# Minibinder mutations against TusB

The target is the sulfurtransferase complex subunit TusB from Photobacterium.

Target sequence: MLHIFTRSPFQSQAFSDAAAIISKNDSILLIQDAVIAATVEKSPIFQFHDAGVKIYLLAEDIVARGLQGKLRVDVNVVDYKGFVGLTVDNEAQMKWA

Starting binder: SLMEELKELFKEFREKFRKGENYEEVLDRIGEVLEKLFASGEMSKRDLAEMFLDFFPSLSPSQQREFMEIYMRILAEISQ

Modelled complex:
């Protein structure tokens, strides 16, 4: 299952809502304002990272927000082609707003 | 056929999108046709992805952002 997040952790409870559903075999893709979650010290994504969930960020959204060099976790950075590839490689996806 | 209709609709969508014209009516029809093609098995997510990625390189960064929003909207509609 691919879980796509679009909102900042400061503007949405989506990450806490997803915690009951996301399993270690799932993947997370952060796009738009959700990429901010990888730049903060007490991010809700640390629980998923620590559980071994694969976490991807859209490079274009990092650049658009000036967040280069501010990532606080080891995450997989992908471009738009990588994003579309993730949607094909997973049989199902879930979008969290 | 639905596939021929989709190709014509996507051509119209591309023209309106590039020109900054209102594409919502065309996009709504694309969504309806895609739902039918996915339900019948005539189209896969890979086919949809290839269609979207073919248009992507010709777009500016801001257009790419908007186009990805449209892609996600379509995925949500067909994934119900």
């Amino acid at each position: 299952m691919l879980h796509i997040f679009t909102r900042s952790p400061f503007q949405s409870q989506a990450f806490s809502d997803a915690a009951a559903i996301i399993s270690k075999n799932d993947s997370i893709l952060l796009i738009q304002d959700a990429v901010i979650a990888a730049t903060v010290e007490k991010s809700p994504i640390f629980q998923f990272h620590d559980a071994g969930v694969k976490i991807y960020l859209l490079a274009e959204d990092i650049v658009a927000r000036g967040l280069q060099g501010k990532l606080r976790v080891d995450v997989n950075v992908v471009d738009y082609k990588g994003f579309v590839g993730l949607t094909v490689d997973n049989e199902a996806q879930m979008k969290w707003a | 056929s639905l596939m021929e209709e989709l190709k014509e609709l996507f051509k119209e969508f591309r023209e309106k999108f590039r020109k900054g014209e209102n594409y919502e009516e065309v996009l709504d029809r694309i969504g309806e046709v895609l739902e039918k093609l996915f339900a019948s098995g005539e189209m896969s997510k890979r086919d949809l992805a290839e269609m979207f990625l073919d248009f992507f390189p010709s777009l500016s960064p801001s257009q790419q952002r908007e186009f990805m929003e449209i892609y996600m909207r379509i995925l949500a509609e067909i994934s119900q």

All structures and binding outcomes here are computed predictions, untested by experiment.

## Arg14Val + Ala49Gly + Met72Leu

Is predicted binding lost with Arg14Val + Ala49Gly + Met72Leu? No, it improves on the start, and this design becomes the reference, on which further mutations build. Leu72, in binder helix 4, keeps methionine's contacts with target Ile4 and Phe83 but leaves Ile31. Binder Gly49 only grazes target Val84, position 14 makes no steady contact, and binder Arg65 loses its salt bridge to target Asp61. The less flexible leucine may suit this hydrophobic patch, but no mutation can be credited alone.

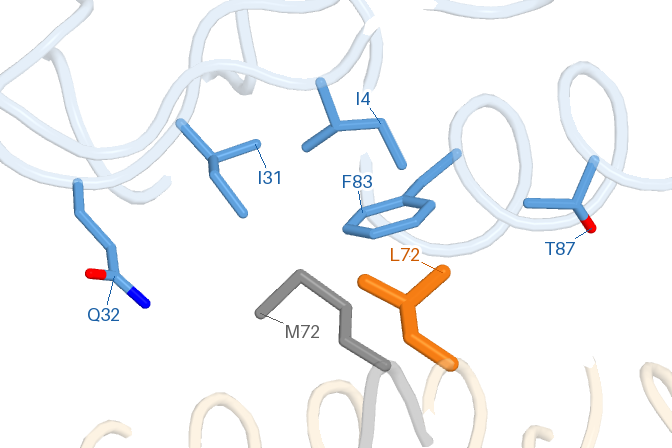
Met72Leu, with the old side chain gray, the new one orange, and target Ile4, Ile31, Gln32, Phe83 and Thr87 blue. Here and below, any dashes link polar atoms that lie close in one sampled model; the text follows the consensus of the predictions, so the two can differ.

## Glu69Asp

Is Glu69Asp predicted to be affinity-enhancing, affinity-reducing or neutral? Neutral, so the reference stays. The shorter acid in helix 4 trades a hydrogen bond to target Gln32 for a salt bridge to Lys95, and binder Arg65 pairs with target Asp61 again. These charge pairs apparently bring no net benefit.

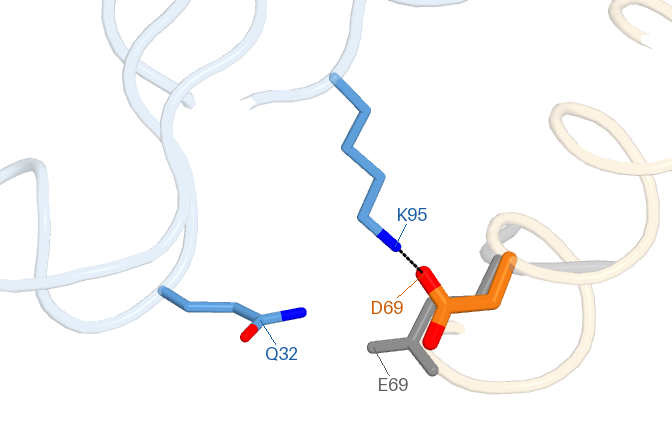
Glu69Asp beside target Gln32 and Lys95.

## Leu53Asn + Phe56Trp + Arg65Phe

What's the likely effect of Leu53Asn + Phe56Trp + Arg65Phe? A loss in predicted binding, and the design is dropped. In helix 3, Asn53 still meets target Lys81 and Val84, and Trp56 still meets target Tyr80. Binder Phe65 settles against target Gln32. Polar asparagine may be a poorer partner for valine than leucine is, though either new ring could contribute.

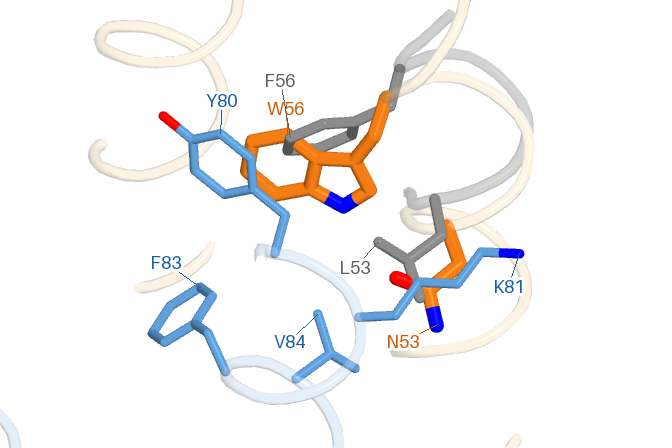
Leu53Asn + Phe56Trp with target Tyr80, Lys81, Phe83 and Val84.

## Leu53Tyr

Given Leu53Tyr, would the binder be expected to hold the target more firmly? No, far less firmly, so leucine stays. Leucine rests against target Lys81 and Val84, whereas tyrosine lies against Tyr80 and Lys81. Binder Met68 also leaves Val84. The large ring probably cannot fit against this target helix as a compact, branched side chain does.

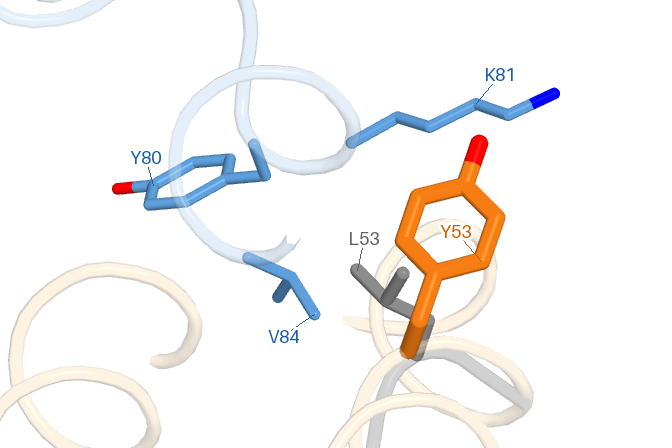
Leu53Tyr with target Tyr80, Lys81 and Val84.

## Lys45Tyr + Leu53Gln + Leu72Phe

If the binder carried Lys45Tyr + Leu53Gln + Leu72Phe, would its modelled binding get stronger? No, it would weaken sharply, and the reference stands. The variant cannot be placed reliably on the target. In the reference, Lys45 of helix 3 hydrogen-bonds to the backbone of target Thr87 and Asn90, and both leucines cover hydrophobic surface. Losing the amine, adding polarity at 53 or crowding 72 could each be responsible.

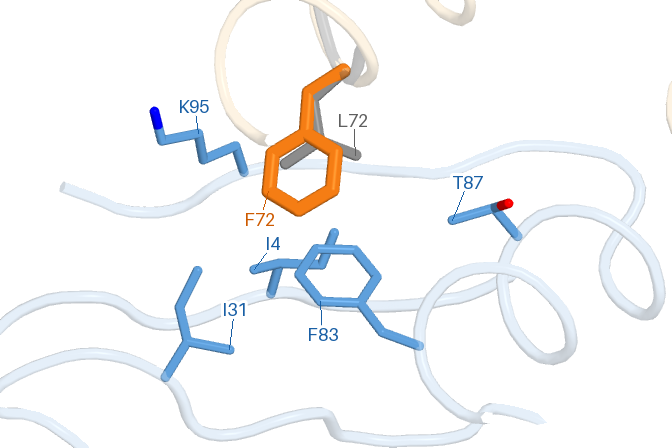
Leu72Phe laid onto the earlier pose, with target Ile4, Ile31, Phe83, Thr87 and Lys95.

## Leu53Ala + Phe56Tyr + Glu69Val

How does Leu53Ala + Phe56Tyr + Glu69Val affect predicted binding? Very unfavourably, so none is kept. Binder Ala53 only brushes target Tyr80 and Val84, Tyr56 stays against Tyr80, and Val69 cannot make glutamate's hydrogen bond to target Gln32. The binder shifts, and its Lys45 loses the bonds to the target backbone. Alanine may be too small to seat helix 3, although its effect is not isolated.

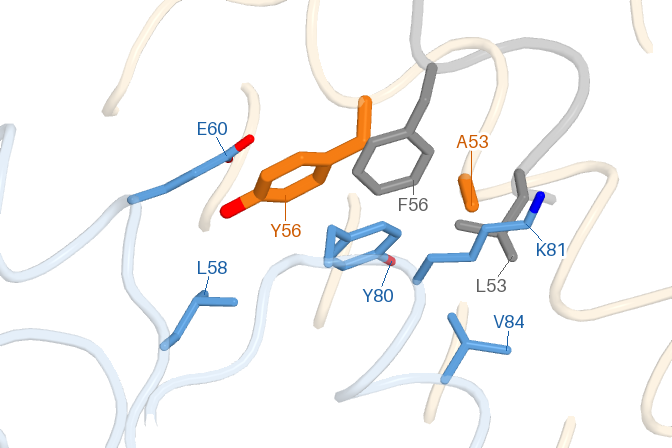
Leu53Ala + Phe56Tyr with target Leu58, Glu60, Tyr80, Lys81 and Val84.

## Gly31Val

Is binding lost with Gly31Val? No, it is predicted to be preserved, and the reference is unchanged. Neither residue at this helix 2 position steadily contacts the target, which may be why the extra bulk is tolerated.

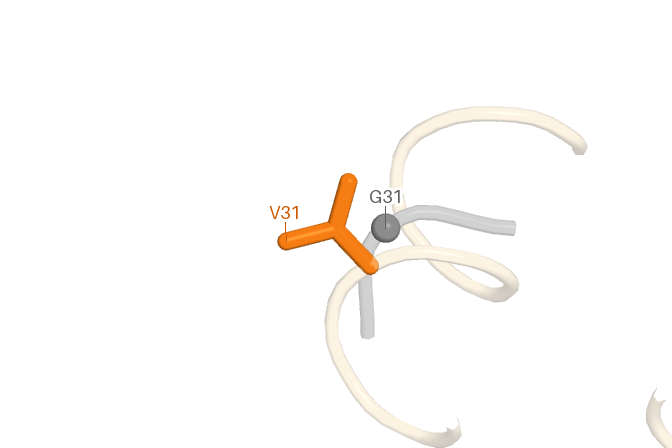
Gly31Val, with no target residue near enough to draw.

## Phe56Trp + Leu75Glu + Ala76Leu

Does Phe56Trp + Leu75Glu + Ala76Leu enhance, reduce or preserve computed affinity? It reduces it greatly and is set aside. In helix 4, Glu75 still touches target Thr87 but replaces leucine's packing against Gln93 with a hydrogen bond. Binder Leu76 reaches target Gln93 and Lys95, Trp56 stays on target Tyr80, and binder Arg46 gains a salt bridge to target Asp89. Partly burying an acid may cost more than these contacts return, though the larger side chains could also interfere.

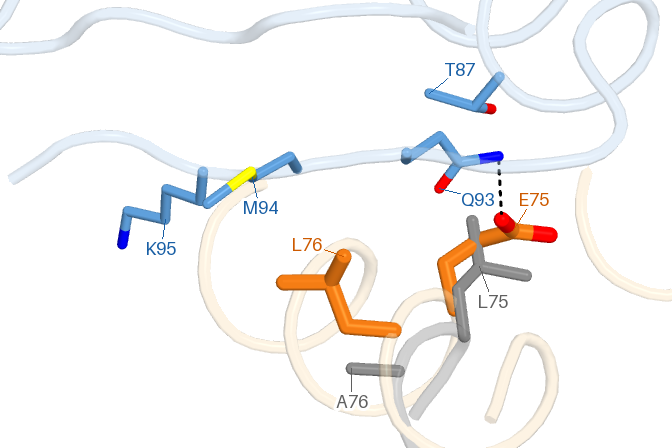
Leu75Glu + Ala76Leu with target Thr87, Gln93, Met94 and Lys95.

## Met68Tyr

What is Met68Tyr likely to do? It lowers predicted binding, so methionine stays. From helix 4, methionine covers target Tyr80, Phe83 and Val84. Tyrosine leaves Val84, adds target Ile31, Gln32 and Leu58, and hydrogen-bonds to Asp61. This wider reach does not explain the decline; perhaps a flexible chain fits beside the target's rings more easily.

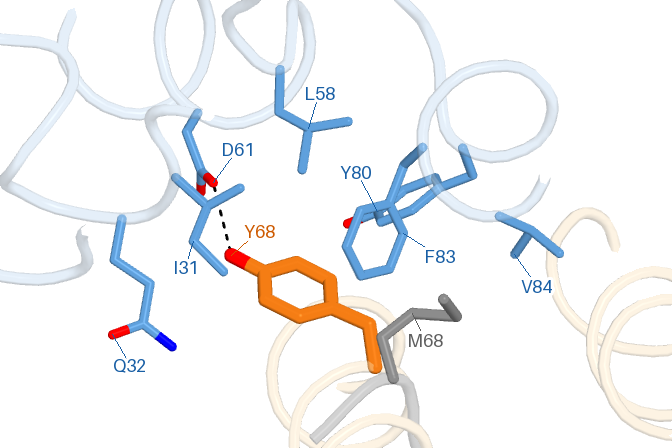
Met68Tyr among target Ile31, Gln32, Leu58, Asp61, Tyr80, Phe83 and Val84.

## Arg46Phe + Arg65Leu + Tyr71Arg

With Arg46Phe + Arg65Leu + Tyr71Arg, would the modelled binder hold on more firmly? No, much less firmly, and the reference remains. No dependable binding arrangement emerges. In the reference, Tyr71 of helix 4 lies on target Val84 and Thr87 and hydrogen-bonds to the latter, while Arg46 rests on target Val88 and Arg65 skims target Tyr80. Exchanging the tyrosine ring for a charge is a plausible cause, but is not tested alone.

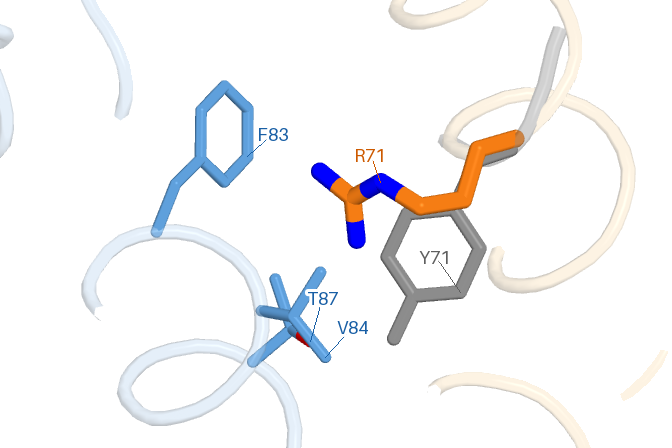
Tyr71Arg laid onto the earlier pose, with target Phe83, Val84 and Thr87.

## Gly49Arg + Tyr71Lys + Leu75Gln

Would Gly49Arg + Tyr71Lys + Leu75Gln make predicted binding stronger? No, far weaker, so it is discarded. The binder's placement is too uncertain for contacts to be read. Arginine may lack room where glycine sits by target Val84, while the other mutations put polar groups where binder Tyr71 and Leu75 cover target Thr87. Any of these could matter.

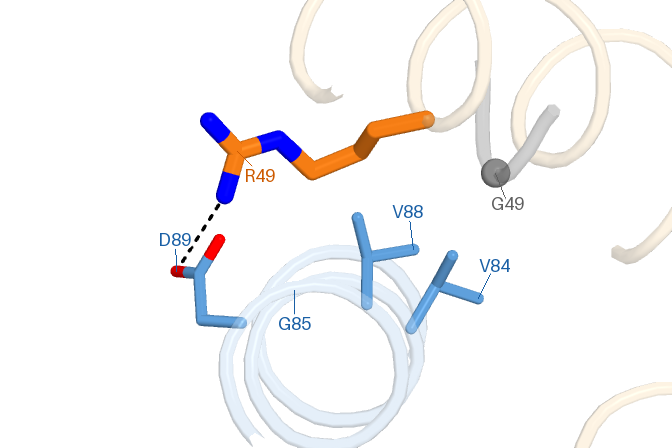
Gly49Arg with target Val84, Gly85, Val88 and Asp89.

## Glu42Lys + Gly49Ala + Arg65Asp

How is the effect of Glu42Lys + Gly49Ala + Arg65Asp best described? Unfavourable: computed binding suffers badly, and the reference holds. Binder loop position 42 has no steady target contact, and Ala49 lightly touches target Val84 and Val88, as at the start. Binder Asp65 hydrogen-bonds to target Tyr80 but sits close to Asp61. Repulsion between the acids may account for part of the loss.

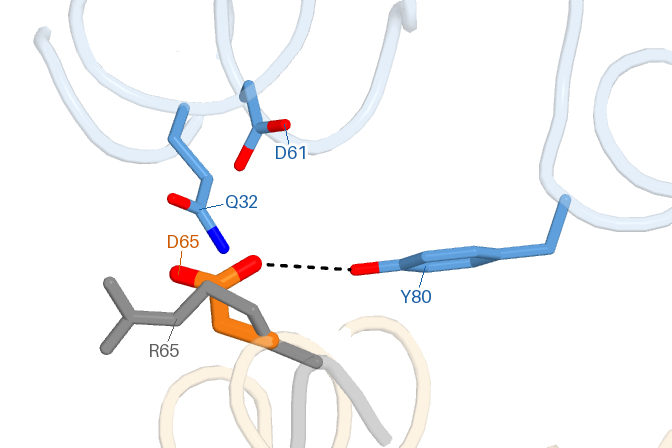
Arg65Asp with target Gln32, Asp61 and Tyr80.

## Phe56Leu + Ser62Ala + Phe67Ser

Is modelled binding lost with Phe56Leu + Ser62Ala + Phe67Ser? No, it rises, and this design becomes the reference. Binder Leu56 leans on target Tyr80 as phenylalanine does, so that contact needs no ring. Positions 62 and 67 in helix 4 have no steady target contact before or after. Binder Met68 leaves target Val84, so that loss alone need not be harmful. The contacts do not explain the gain.

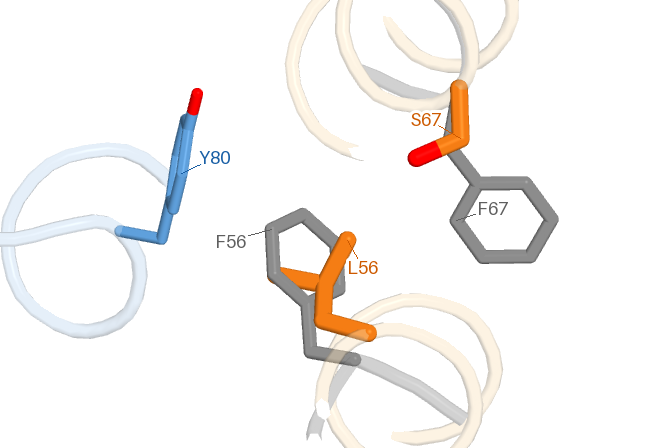
Phe56Leu + Phe67Ser with target Tyr80.

## Glu32Pro

Does Glu32Pro count as affinity-enhancing, affinity-reducing or neutral? Neutral in the prediction, and it is not carried forward. Binder position 32, in helix 2, makes no lasting target contact with either residue. Proline often disrupts helices, but no clear penalty appears here.

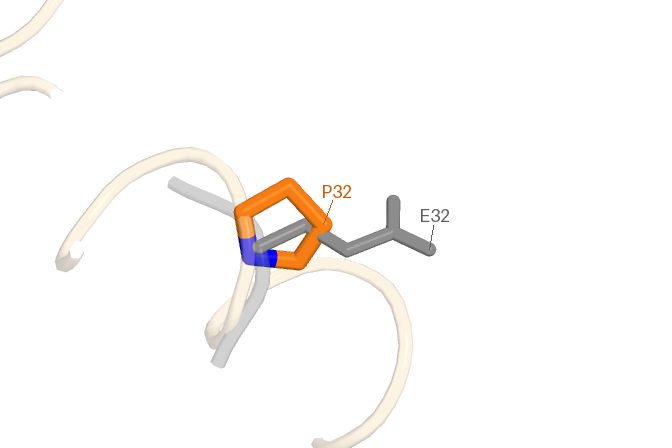
Glu32Pro, with no target residue close enough to show.

## Arg65Thr

What's the likely effect of Arg65Thr? A gain in predicted binding, making this the new reference. Arginine in helix 4 only skims target Gln32 and Tyr80, whereas threonine packs against Gln32. A short, uncharged side chain probably settles here more readily than long, mobile arginine, and avoids aspartate's charge conflict with target Asp61.

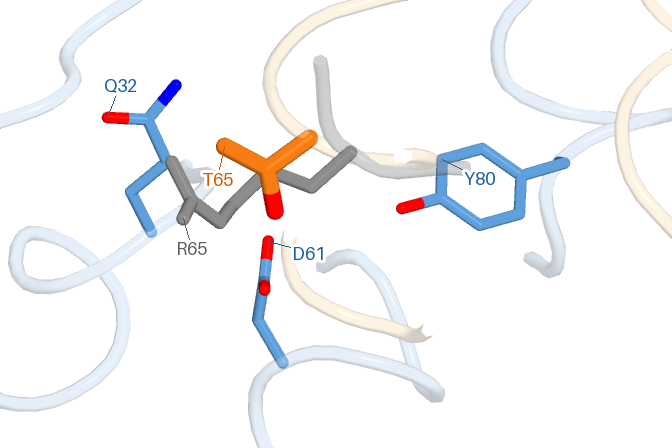
Arg65Thr with target Gln32, Asp61 and Tyr80.

## Arg18Lys + Glu69Asp + Ala76Glu

Would Arg18Lys + Glu69Asp + Ala76Glu give a firmer predicted hold? No, about the same, so the reference stays. Either acid at binder position 69 now hydrogen-bonds to target Gln32 and pairs with Lys95. Binder Glu76, like alanine, only grazes target Gln93, and position 18 in helix 1 makes no steady contact. The interface is essentially unchanged.

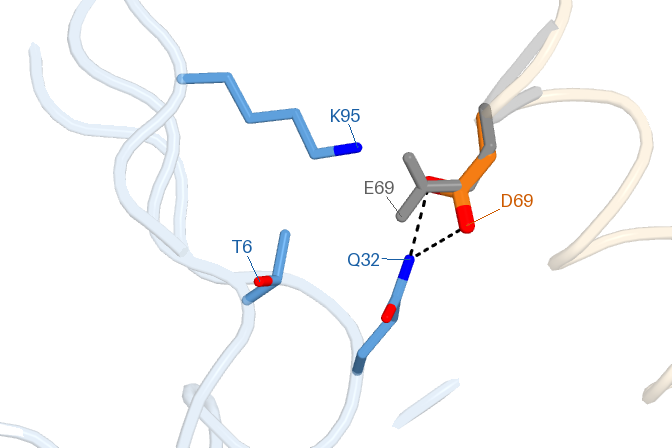
Glu69Asp with target Thr6, Gln32 and Lys95.

## Leu27Val + Gly31Val + Leu34Ala

If the binder carried Leu27Val + Gly31Val + Leu34Ala, would computed binding strengthen? No, it would weaken, and the design is dropped. None of these helix 2 positions steadily touches the target, although binder Lys45 gains packing against target Thr87, and Thr65 a backbone hydrogen bond to target Tyr80. Since Gly31Val alone is neutral in an earlier reference, shrinking the leucines may be responsible, perhaps by loosening the binder's core.

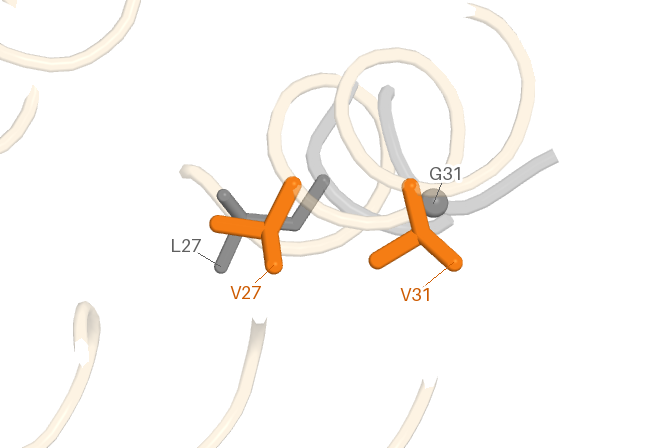
Leu27Val + Gly31Val, with no target residue near enough to draw.

## Met3Lys + Arg46Gln + Ser58Thr

How does Met3Lys + Arg46Gln + Ser58Thr affect binding? Unfavourably in the prediction, so the reference stands. Gln46 in helix 3 keeps little of arginine's contact with target Val88, and binder positions 3 and 58 make no steady contact. Binder Phe52 gains target Tyr80, Phe83 and Val84, while Leu75 leaves target Gln93. The lost packing may outweigh the new, but the mutations cannot be separated.

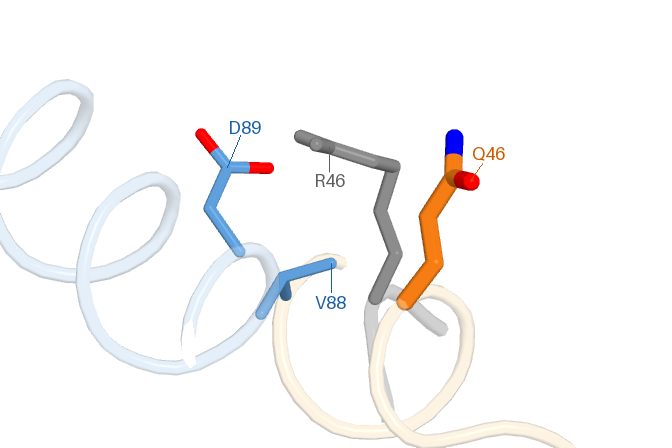
Arg46Gln with target Val88 and Asp89.

## What does TusB want from a binder?

The best design carries Arg14Val + Ala49Gly + Phe56Leu + Ser62Ala + Arg65Thr + Phe67Ser + Met72Leu. Its predicted binding is far better than the start's, and its interface is modelled with confidence.

Final binder: SLMEELKELFKEFVEKFRKGENYEEVLDRIGEVLEKLFASGEMSKRDLGEMFLDFLPSLSPAQQTESMEIYLRILAEISQ

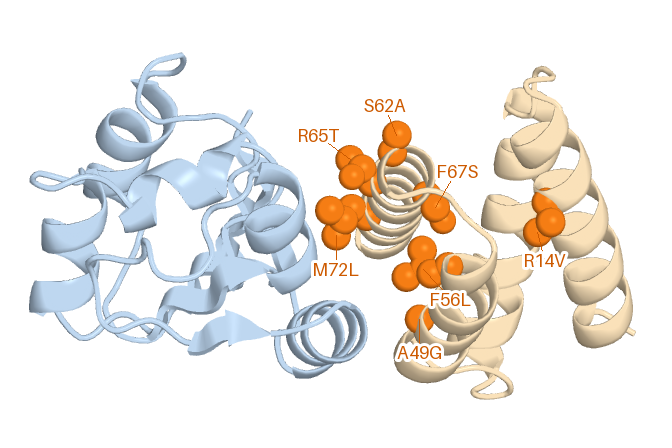
The final complex, with the target pale blue, the binder pale orange and side chains that differ from the start as orange spheres.

The predictions favour a largely hydrophobic face on binder helices 3 and 4. Leu53, Leu56, Met68 and Leu72 supply medium-sized nonpolar side chains for target Tyr80, Lys81, Phe83, Val84 and Ile4. Binder Tyr71 offers a ring and a hydrogen bond to target Thr87, and Leu75 covers target Thr87 and Gln93.

Around this face, they favour Lys45 bonding to the target backbone, a long Arg46 against target Val88, either acid at 69 near target Gln32 and Lys95, and small, neutral Thr65 against target Gln32. Only the gain from Thr65 is isolated by a single mutation.

They disfavour tyrosine at binder positions 53 and 68. Combined mutations also argue, less directly, against tiny or polar residues at 53, an acid at 65, positive charge at 71, polar residues at 75 and trimming the helix 2 leucines. Extra contacts alone do not ensure better predicted binding.